# Mutations in a minibinder against a bacterial DUF3293 domain-containing protein

Target, a bacterial DUF3293 domain-containing protein: MSSLPDVYFQTRFRSSAPVLQWPKAFAIVTAWPTTGEIWSEEEIQIQAKRLQEVLKQRDAWRAELTGYSPEDGHAEPGWAVELNFDEACTLGLFFRQHALYWVVEDQLFVSLCDSERQPVLVGSFRDKLDRNF

Starting binder: EERERRERRENRRKGALFMVEIIMLAADLFADEPDNPFGRMDDEHFDEFFSYAIRVLREGGLEEEARKVERIYRRFRRRRRR

A model of the two together, with the target as the first chain:
């Protein structure tokens, strides 16, 4: 039985700009607060900026990507980034994230970031991705 | 089987080394900022993150890296007590 909440399997994604070509494998990560935590707007922006700085130093392919719940509209702006799975989980732990998304050849997975990390298939990434405007 | 095990071990090692990179970056680039990443962590999160990082590095045989992280932990732990 999966230990991950059902909401993680319902998440959809949208980006602020079209992505011409997605890498073969990448992670979707955020620095926004874990569900149930309340941060000030300033705190959220500080952590979002720090995530961006870490990704800049890595100099990896990345694109802005927001994960959101279609049921209640909760949204977490974040990044699609070309890191290996363990690197991505490390990044999530640093930013106090419970889980992240992992994509390999259009297969979308969700996983805990900690020592219990294990990708669990959600479905097609493209099926979960909104059309850009 | 043997190839898959080796690849998983190497990926975990890369993940551990990336952890050191992030910690070193945060310590160097953000050390003097009022809202540096280590200062934002509450005491429990700060201690748990560093304990986890040091443990993973030592279990992976990365003792020099673990000592570097431990030094950074002590440096910033002292600042938090002020």
């Amino acid at each position: 039985m999966s230990s991950l909440p059902d909401v993680y399997f319902q998440t959809r994604f949208r980006s602020s700009a079209p992505v011409l070509q997605w890498p073969k494998a990448f992670a979707i990560v955020t620095a926004w607060p874990t569900t149930g935590e309340i941060w000030s707007e300033e705190e959220i922006q500080i952590q979002a900026k720090r995530l961006q700085e870490v990704l800049k130093q890595r100099d990896a392919w990345r694109a802005e990507l927001t994960g959101y719940s279609p049921e209640d509209g909760h949204a977490e702006p974040g990044w699609a980034v070309e890191l290996n799975f363990d690197e991505a989980c490390t990044l999530g732990l640093f930013f106090r994230q419970h889980a992240l998304y992992w994509v390999v050849e259009d297969q979308l997975f969700v996983s805990l970031c900690d020592s219990e990390r294990q990708p669990v298939l959600v479905g097609s990434f493209r099926d979960k991705l909104d059309r850009n405007f | 089987e043997e190839r898959e095990r080796r690849e998983r071990r190497e990926n975990r090692r890369k993940g551990a080394l990336f952890m050191v990179e992030i910690i070193m970056l945060a310590a160097d680039l953000f050390a003097d900022e009022p809202d540096n990443p280590f200062g934002r962590m509450d005491d429990e999160h700060f201690d748990e993150f560093f304990s986890y990082a040091i443990r993973v590095l030592r279990e992976g045989g990365l003792e020099e890296e673990a000592r570097k992280v431990e030094r950074i932990y002590r440096r910033f732990r002292r600042r938090r007590r002020r």

All structures and binding effects described here, however plausible, were computed rather than measured.

## Trial 1: p.Phe30Trp

The starting binder served as the first template, the design against which a mutation was compared. Its Phe30, in helix 1, lay against target Arg50. Given p.Phe30Trp, predicted binding rose, and the mutation was carried forward.

Trp30 kept that contact, reached target Glu53 and Phe94, and formed a hydrogen bond with Glu53. The indole probably suited this partly polar site because it offers both a broader surface and an NH donor.

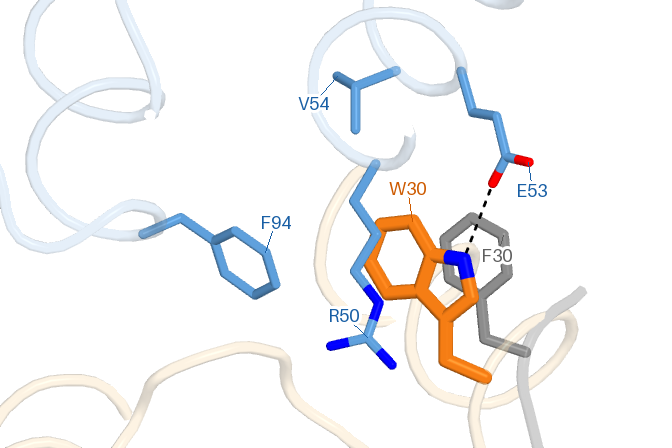
Binder p.Phe30Trp with target Arg50, Glu53, Val54 and Phe94; in all close-ups, the old side chain is gray, the new one orange and target residues blue. These views use one predicted model apiece and draw its polar contacts as dashes; the text counts only contacts that most of the models share.

## Trial 2: p.Phe18Leu

Binder Phe18, in helix 1, rested on target Val54, Leu83, Glu87 and Leu91. The binding outlook for p.Phe18Leu was computed to be strongly negative, and the template was retained.

Leu18 touched target Arg58, Glu87, Thr90 and Leu91 but gave up Val54 and Leu83, while binder Ile22 lost target Leu91. A new salt bridge between binder Glu21 and target Arg58 did not compensate. The smaller side chain probably filled this hydrophobic patch less well than a flat ring.

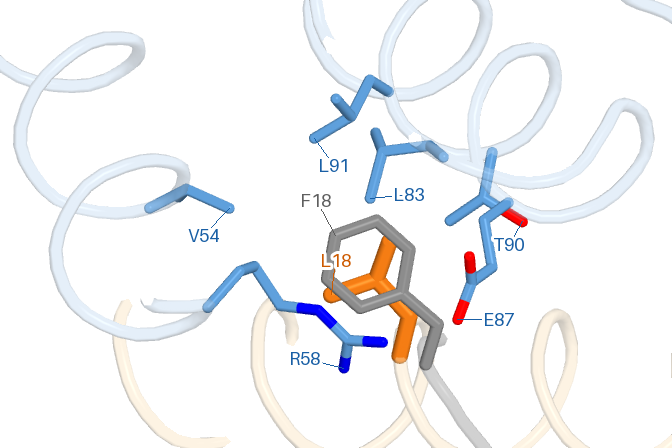
Binder p.Phe18Leu with target Val54, Arg58, Leu83, Glu87, Thr90 and Leu91.

## Trial 3: p.Phe18Trp

The same phenylalanine, seated on target Val54, Leu83, Glu87 and Leu91, was replaced with a larger aromatic residue. With p.Phe18Trp in place, the binder was predicted to fall far short of the template, which was kept.

Trp18 preserved those contacts and added target Arg58, but binder Lys14 lost target Glu87 and binder Ile22 lost target Leu91. The bulkier ring may have made its contacts at the expense of its neighbors.

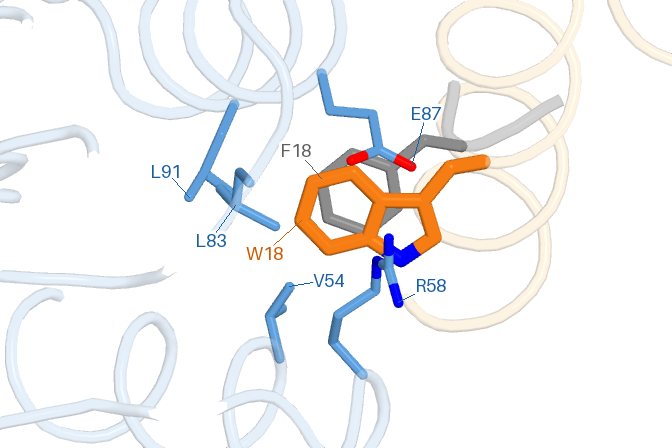
Binder p.Phe18Trp with target Val54, Arg58, Leu83, Glu87 and Leu91.

## Trial 4: p.Ile22Met

Binder Ile22, a helical turn further on, sat against target Val54, Leu91 and Phe94. Modelled binding dropped with p.Ile22Met, so isoleucine stayed.

Met22 had the same partners. Binder Phe18 gained target Arg58 and Thr90, whereas binder Met41 lost target Phe94. The contacts gave no clear explanation, although a flexible, unbranched chain may have fitted less snugly.

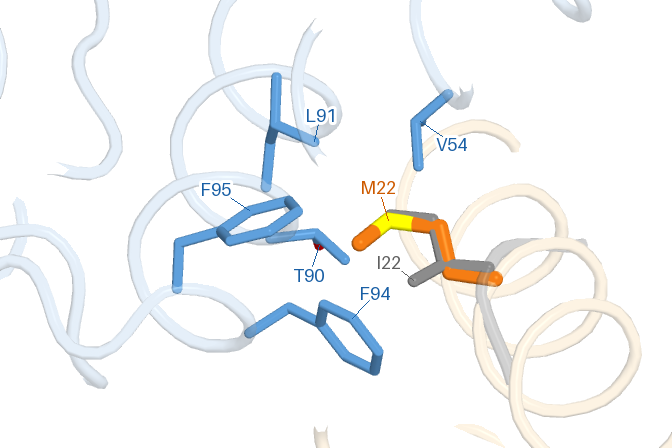
Binder p.Ile22Met with target Val54, Thr90, Leu91, Phe94 and Phe95.

## Trial 5: p.Lys14Val

Binder Lys14, in helix 1, lay along target Glu87. The predicted outlook for p.Lys14Val was negative, and the mutation was discarded.

Val14 still touched target Glu87, and binder Phe18 gained target Arg58. A nonpolar, β-branched residue may have been poorly suited to a helical position beside a carboxylate.

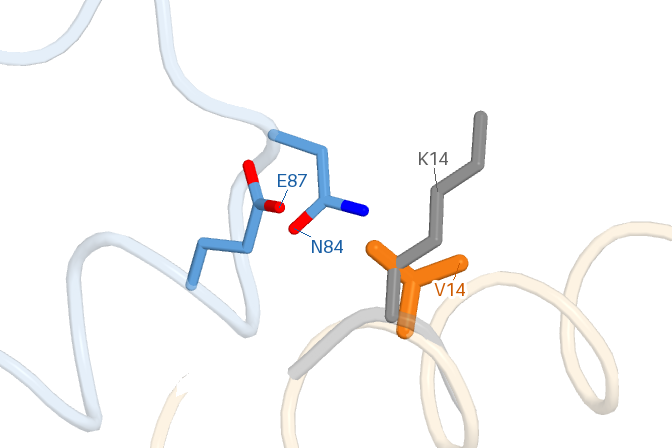
Binder p.Lys14Val with target Asn84 and Glu87.

## Trial 6: p.Arg40Val

Binder Arg40, in the loop between the helices, leaned on target Gln47. With p.Arg40Val, the binder appeared to match the template in predicted binding and did not replace it.

Val40 only grazed target Glu43 and Gln47, and the hydrogen bond from binder Trp30 to target Glu53 disappeared. The arginine side chain seemed to contribute little in this template.

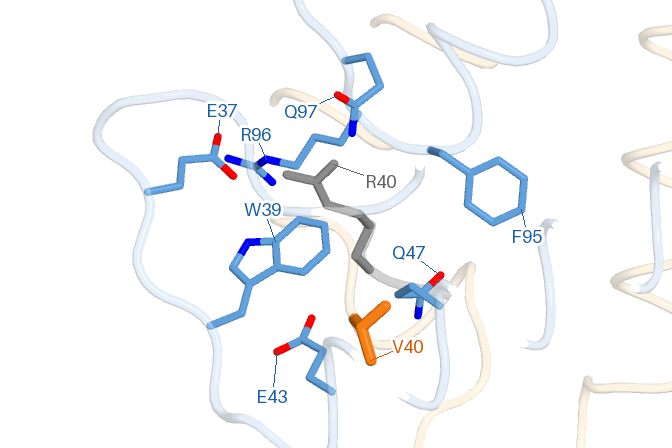
Binder p.Arg40Val with target Glu37, Trp39, Glu43, Gln47, Phe95, Arg96 and Gln97.

## Trial 7: p.Glu21Arg

Binder Glu21, in helix 1, made only marginal contact with target Arg58. Given p.Glu21Arg, computed binding fell, and the template stood.

Arg21 formed a hydrogen bond with target Gln57. However, binder Lys14 lost target Glu87, binder Leu25 lost target Val54, and the backbone hydrogen bond between binder Gly15 and target Thr90 was broken. Binder Asp35 also came close to the similarly charged target Glu43. A positive charge near target Arg58 may have unsettled the helix's position.

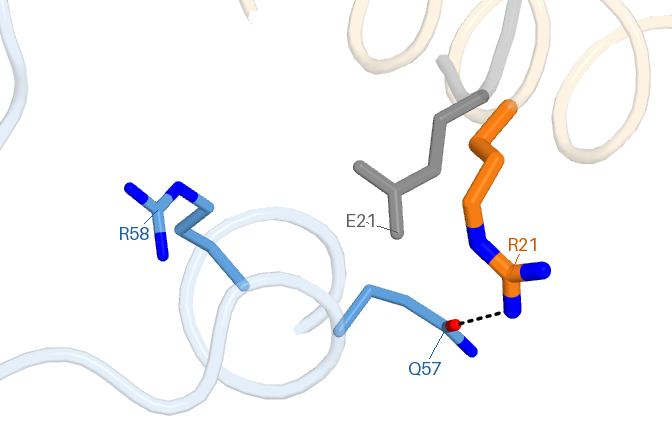
Binder p.Glu21Arg with target Gln57 and Arg58.

## Trial 8: p.Asn11Leu

Binder Asn11, in helix 1, touched Asn84 in a target loop. The modelled binding outlook for p.Asn11Leu was unfavorable, so it was not adopted.

Leu11 stayed against target Asn84, with a backbone hydrogen bond. Binder Asp35 gained a salt bridge to target Arg50, while binder Lys14 lost target Glu87. This polar spot probably offered a hydrophobic side chain little opportunity for burial.

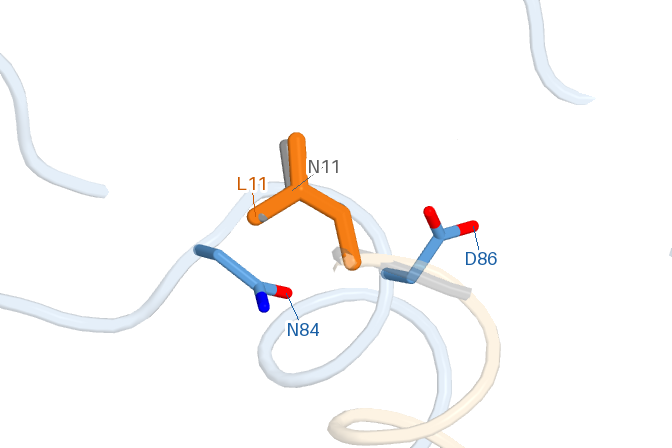
Binder p.Asn11Leu with target Asn84 and Asp86.

## Trial 9: p.Ile22Arg

Binder Ile22, which contacted target Val54, Leu91 and Phe94, was exchanged for a charged residue. With p.Ile22Arg, the binder was expected to underperform the template by a wide margin, and the mutation was dropped.

The complex could not be modelled reliably, so no new contacts could be assigned. Burying a charge among these nonpolar target residues would probably have been costly.

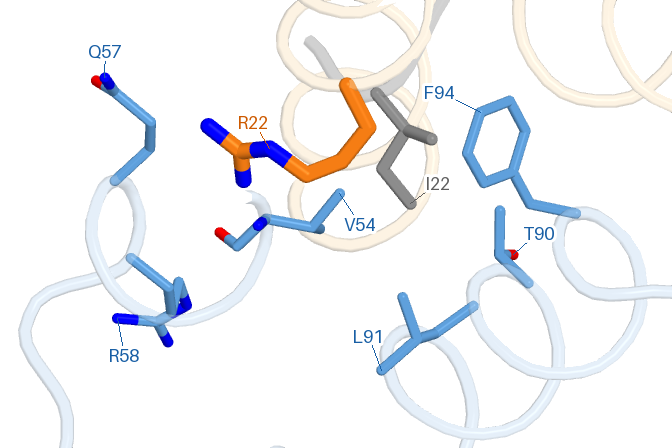
Binder p.Ile22Arg with target Val54, Gln57, Arg58, Thr90, Leu91 and Phe94.

## Trial 10: p.His45Tyr

Binder His45, in helix 2, lay against target Arg96 and formed a hydrogen bond with the backbone of target Leu93. Predicted binding increased with p.His45Tyr, which joined p.Phe30Trp in the template.

Tyr45 made both of the same interactions, and binder Arg40 gained a backbone hydrogen bond with target Arg96. Lost were the binder's Asp42 salt bridge to target Arg96, its Trp30 hydrogen bond to target Glu53 and its Met41 contact with target Phe94; binder Asp35 also neared target Glu43. These changes did not readily explain the gain, though the larger ring may have made a better partner for the arginine.

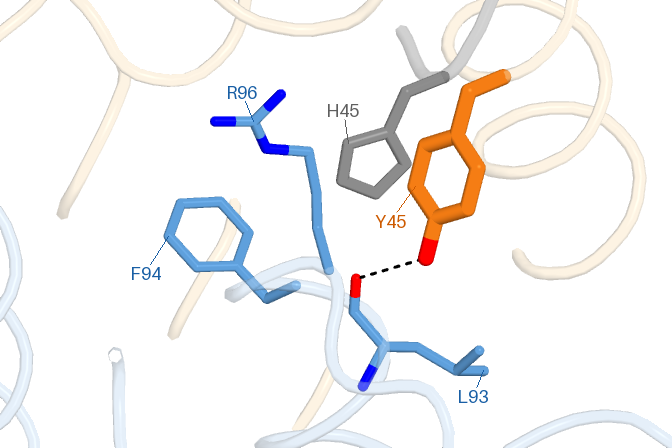
Binder p.His45Tyr with target Leu93, Phe94 and Arg96.

## Trial 11: p.Arg12Lys

Binder Arg12, in helix 1, only brushed target Asp86. The outlook for p.Arg12Lys was predicted to be neutral, and arginine was kept.

Lys12 was equally peripheral, and no other contacts changed. Either basic residue seemed adequate at this edge of the interface.

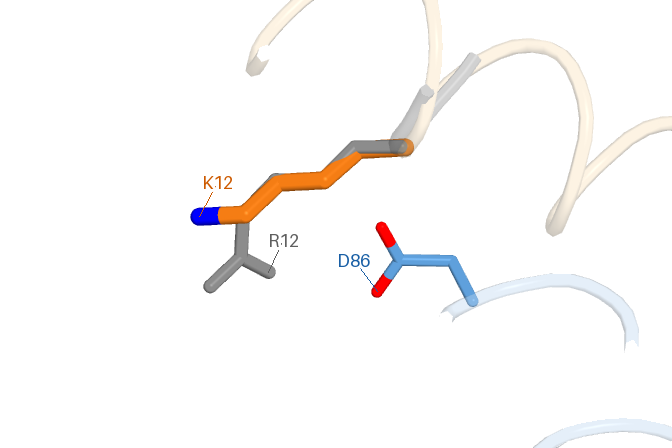
Binder p.Arg12Lys with target Asp86.

## Trial 12: p.Ile22Leu

Binder Ile22 still faced target Val54, Leu91 and Phe94. With p.Ile22Leu in place, the binder was predicted to outbind the template and so succeeded it.

Leu22 kept these partners and added target Thr90. Binder Phe18 also gained target Thr90 while losing Leu83, binder Phe38 lost target Phe94, and binder Asp35 was no longer close to target Glu43. Given the methionine and arginine results, the site appeared to favor a branched hydrocarbon, with leucine's branch, further from the backbone, fitting best.

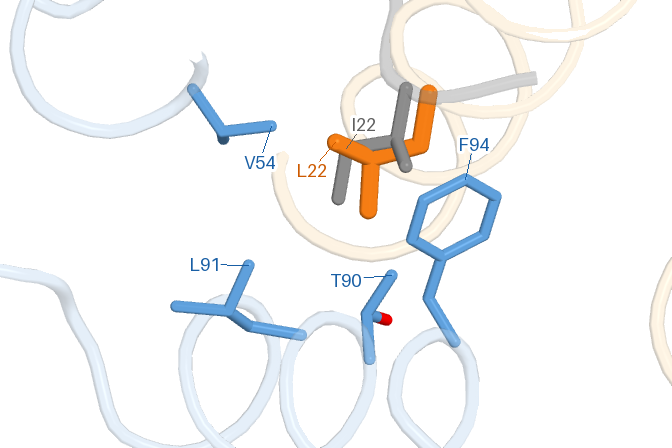
Binder p.Ile22Leu with target Val54, Thr90, Leu91 and Phe94.

## Trial 13: p.Phe18Trp

In the template containing Leu22 and Tyr45, binder Phe18 touched target Val54, Arg58, Glu87, Thr90 and Leu91. Given p.Phe18Trp in this background, modelled binding declined, and phenylalanine remained.

Trp18 exchanged target Thr90 for Leu83. Binder Lys14 lost target Glu87, binder Leu22 lost target Thr90, and binder Asp42 approached the similarly charged target Glu37. Added contacts from binder Arg12 and Leu25 did not offset this. The penalty was smaller than in trial 3, but the indole again seemed to disturb its neighbors.

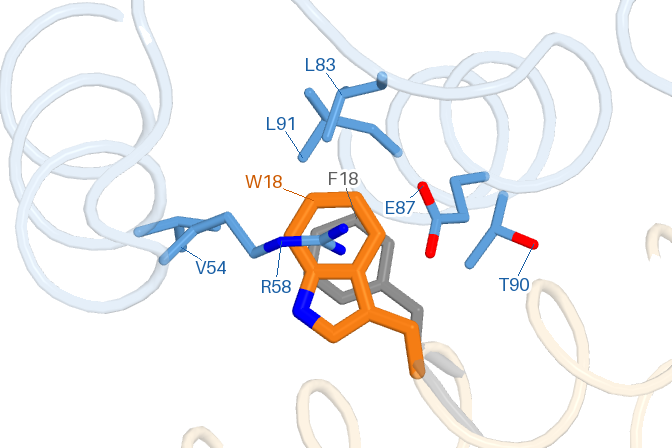
Binder p.Phe18Trp with target Val54, Arg58, Leu83, Glu87, Thr90 and Leu91.

## Trial 14: p.Phe18Glu

Binder Phe18, with the same target partners from Val54 to Leu91, was next replaced by an acidic residue. The computed outlook for p.Phe18Glu was strongly negative, leaving the template unchanged.

No dependable binding arrangement emerged. Glutamate would have removed the ring from a hydrophobic patch and placed a negative charge near target Glu87, costs that nearby target Arg58 presumably could not repay.

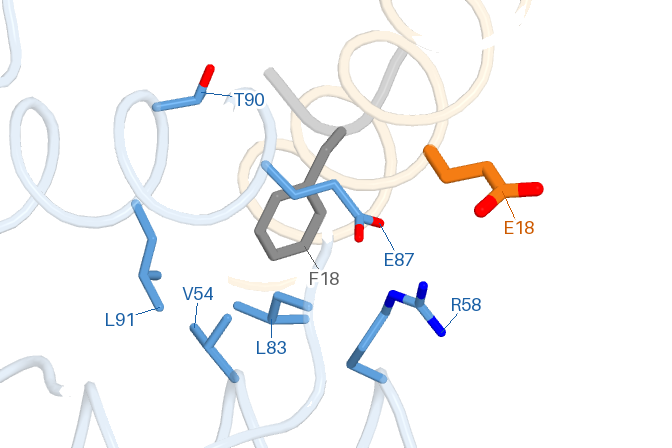
Binder p.Phe18Glu with target Val54, Arg58, Leu83, Glu87, Thr90 and Leu91.

## Trial 15: p.Leu25Phe

Binder Leu25, in helix 1, lightly touched target Val54 and Gln57. With p.Leu25Phe, the binder was predicted to underperform the template, and leucine was retained.

Phe25 settled against target Gln57, and binder Trp30 regained its hydrogen bond to target Glu53. Neither change accounted for the poorer result.

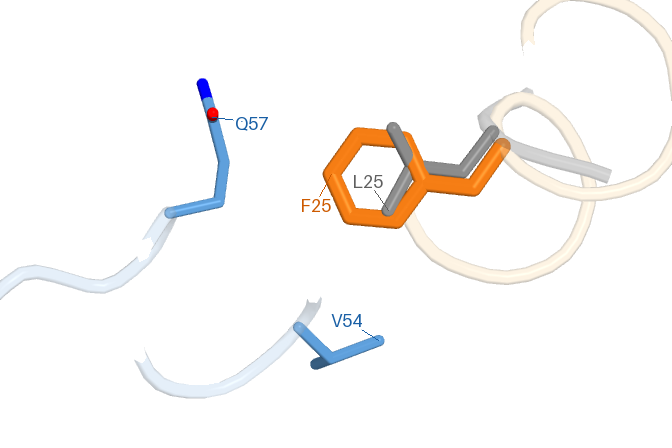
Binder p.Leu25Phe with target Val54 and Gln57.

## Trial 16: p.Lys14Asn

Binder Lys14 rested against target Glu87, as before. Given p.Lys14Asn, predicted binding stayed level, and the mutation was not carried forward.

Asn14 made only glancing contact with target Asn84 and Glu87. Together with the valine result, this suggested that polarity mattered more here than positive charge or close packing.

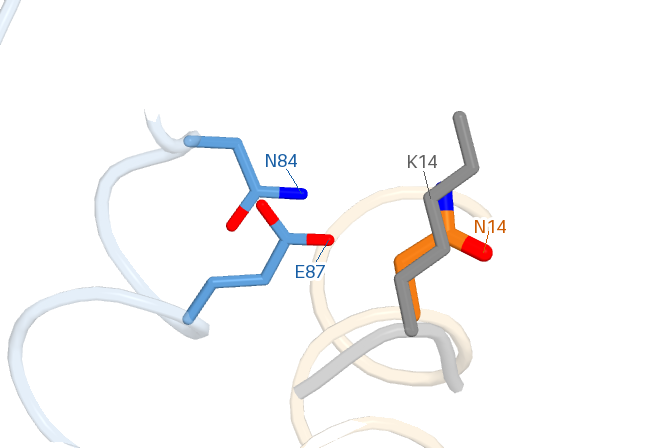
Binder p.Lys14Asn with target Asn84 and Glu87.

## Trial 17: p.Glu21Asp

Binder Glu21 remained just within reach of target Arg58. The binding outlook for p.Glu21Asp was modelled as negative, so glutamate stayed.

Asp21 had no persistent contact with the target, and binder Phe18 lost target Arg58. Since arginine had also fared worse, both charge and reach may have mattered. Aspartate is also less favorable than glutamate within a helix.

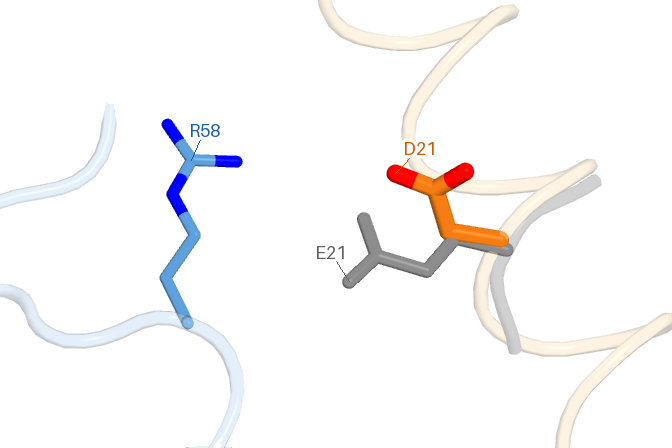
Binder p.Glu21Asp with target Arg58.

## Trial 18: p.Asp35Gly

Binder Asp35, in the loop, touched target Ile46 and formed a salt bridge with target Arg50. With p.Asp35Gly, the binder was predicted to bind better than the template and took its place.

Gly35 made a backbone hydrogen bond with target Gln47, and binder Pro34 made another with target Arg50. Binder Leu25 gained target Gln57, and the bond from binder Trp30 to target Glu53 returned. Binder Glu33 lost its own salt bridge to target Arg50, and binder Met41 lost target Arg96. Glycine's flexibility may have let the loop backbone fit well enough to outweigh the lost ion pairs.

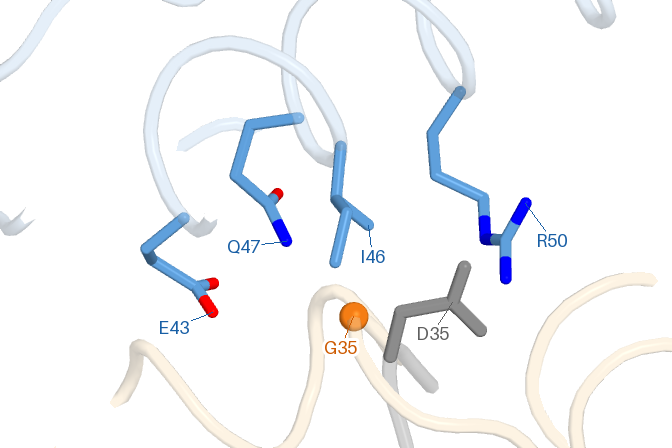
Binder p.Asp35Gly with target Glu43, Ile46, Gln47 and Arg50.

## Trial 19: p.Asn36Tyr

Binder Asn36, the next loop residue, skimmed target Gln47 and Arg50. Computed binding dropped with p.Asn36Tyr, and the template was kept.

Tyr36 formed a backbone hydrogen bond with target Arg50, and binder Phe38 regained target Phe94. However, the bond between binder Gly35 and target Gln47 was lost, as were the contacts of binder Trp30 with target Glu53 and binder Pro37 with target Phe94. The bulky ring probably shifted the loop from its favorable position.

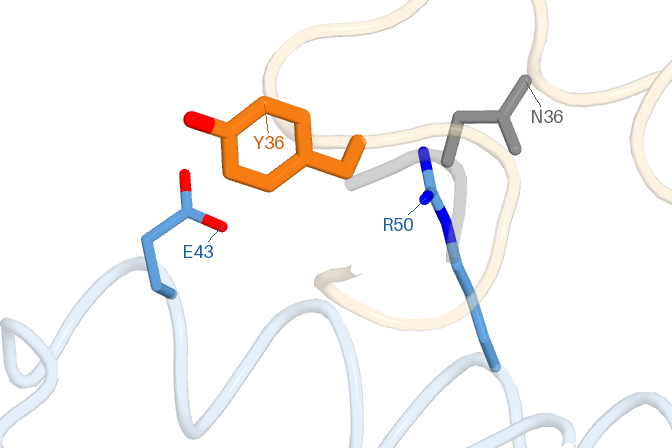
Binder p.Asn36Tyr with target Glu43 and Arg50.

## The p.Ile22Leu/p.Phe30Trp/p.Asp35Gly/p.His45Tyr binder

The best design came from trial 18. It was predicted to bind far better than the starting binder, and its interface was modelled with confidence.

Final binder: EERERRERRENRRKGALFMVELIMLAADLWADEPGNPFGRMDDEYFDEFFSYAIRVLREGGLEEEARKVERIYRRFRRRRRR

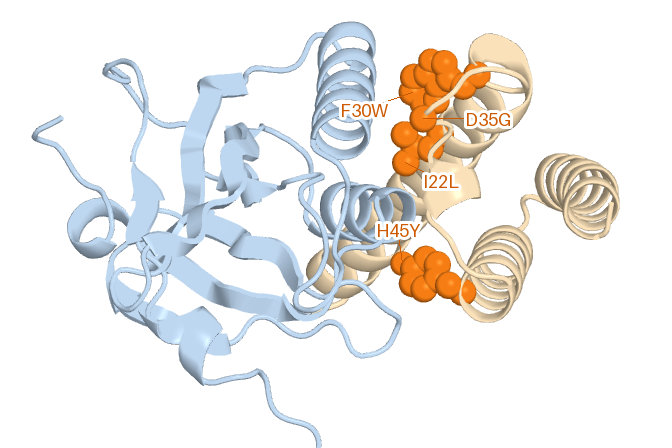
The final complex, with the target in pale blue, the binder in pale orange and side chains that differ from the start as orange spheres.

## What the predictions favored for this target

The predictions favored a closely fitted hydrophobic center, with binder Phe18 and Leu22 covering target Val54, Thr90 and Leu91, and Leu22 extending to Phe94. Position 18 did better with phenylalanine than with leucine or tryptophan, and position 22 did best with leucine. The charged residues tried at these positions were strongly disfavored. Binder Met19, Ala26, Pro37, Met41, Phe49 and Tyr52 added packing around target Thr90, Leu93 and Phe94, but were not varied.

On the flanks, the predictions favored aromatic residues capable of hydrogen bonding: binder Trp30 beside target Arg50 and Glu53, and binder Tyr45 beside target Leu93 and Arg96. In the binder's loop, Gly35 and backbone bonds to target Gln47 and Arg50 were preferred to salt bridges with Arg50.

At the binder's rim, the preference was for polar residues at positions 11 and 14 and glutamate at 21, while positions 12 and 40 tolerated the substitutions tried. The predictions argued against nonpolar residues facing target Asn84 and Glu87, and against bulky aromatic rings at binder positions 25 and 36.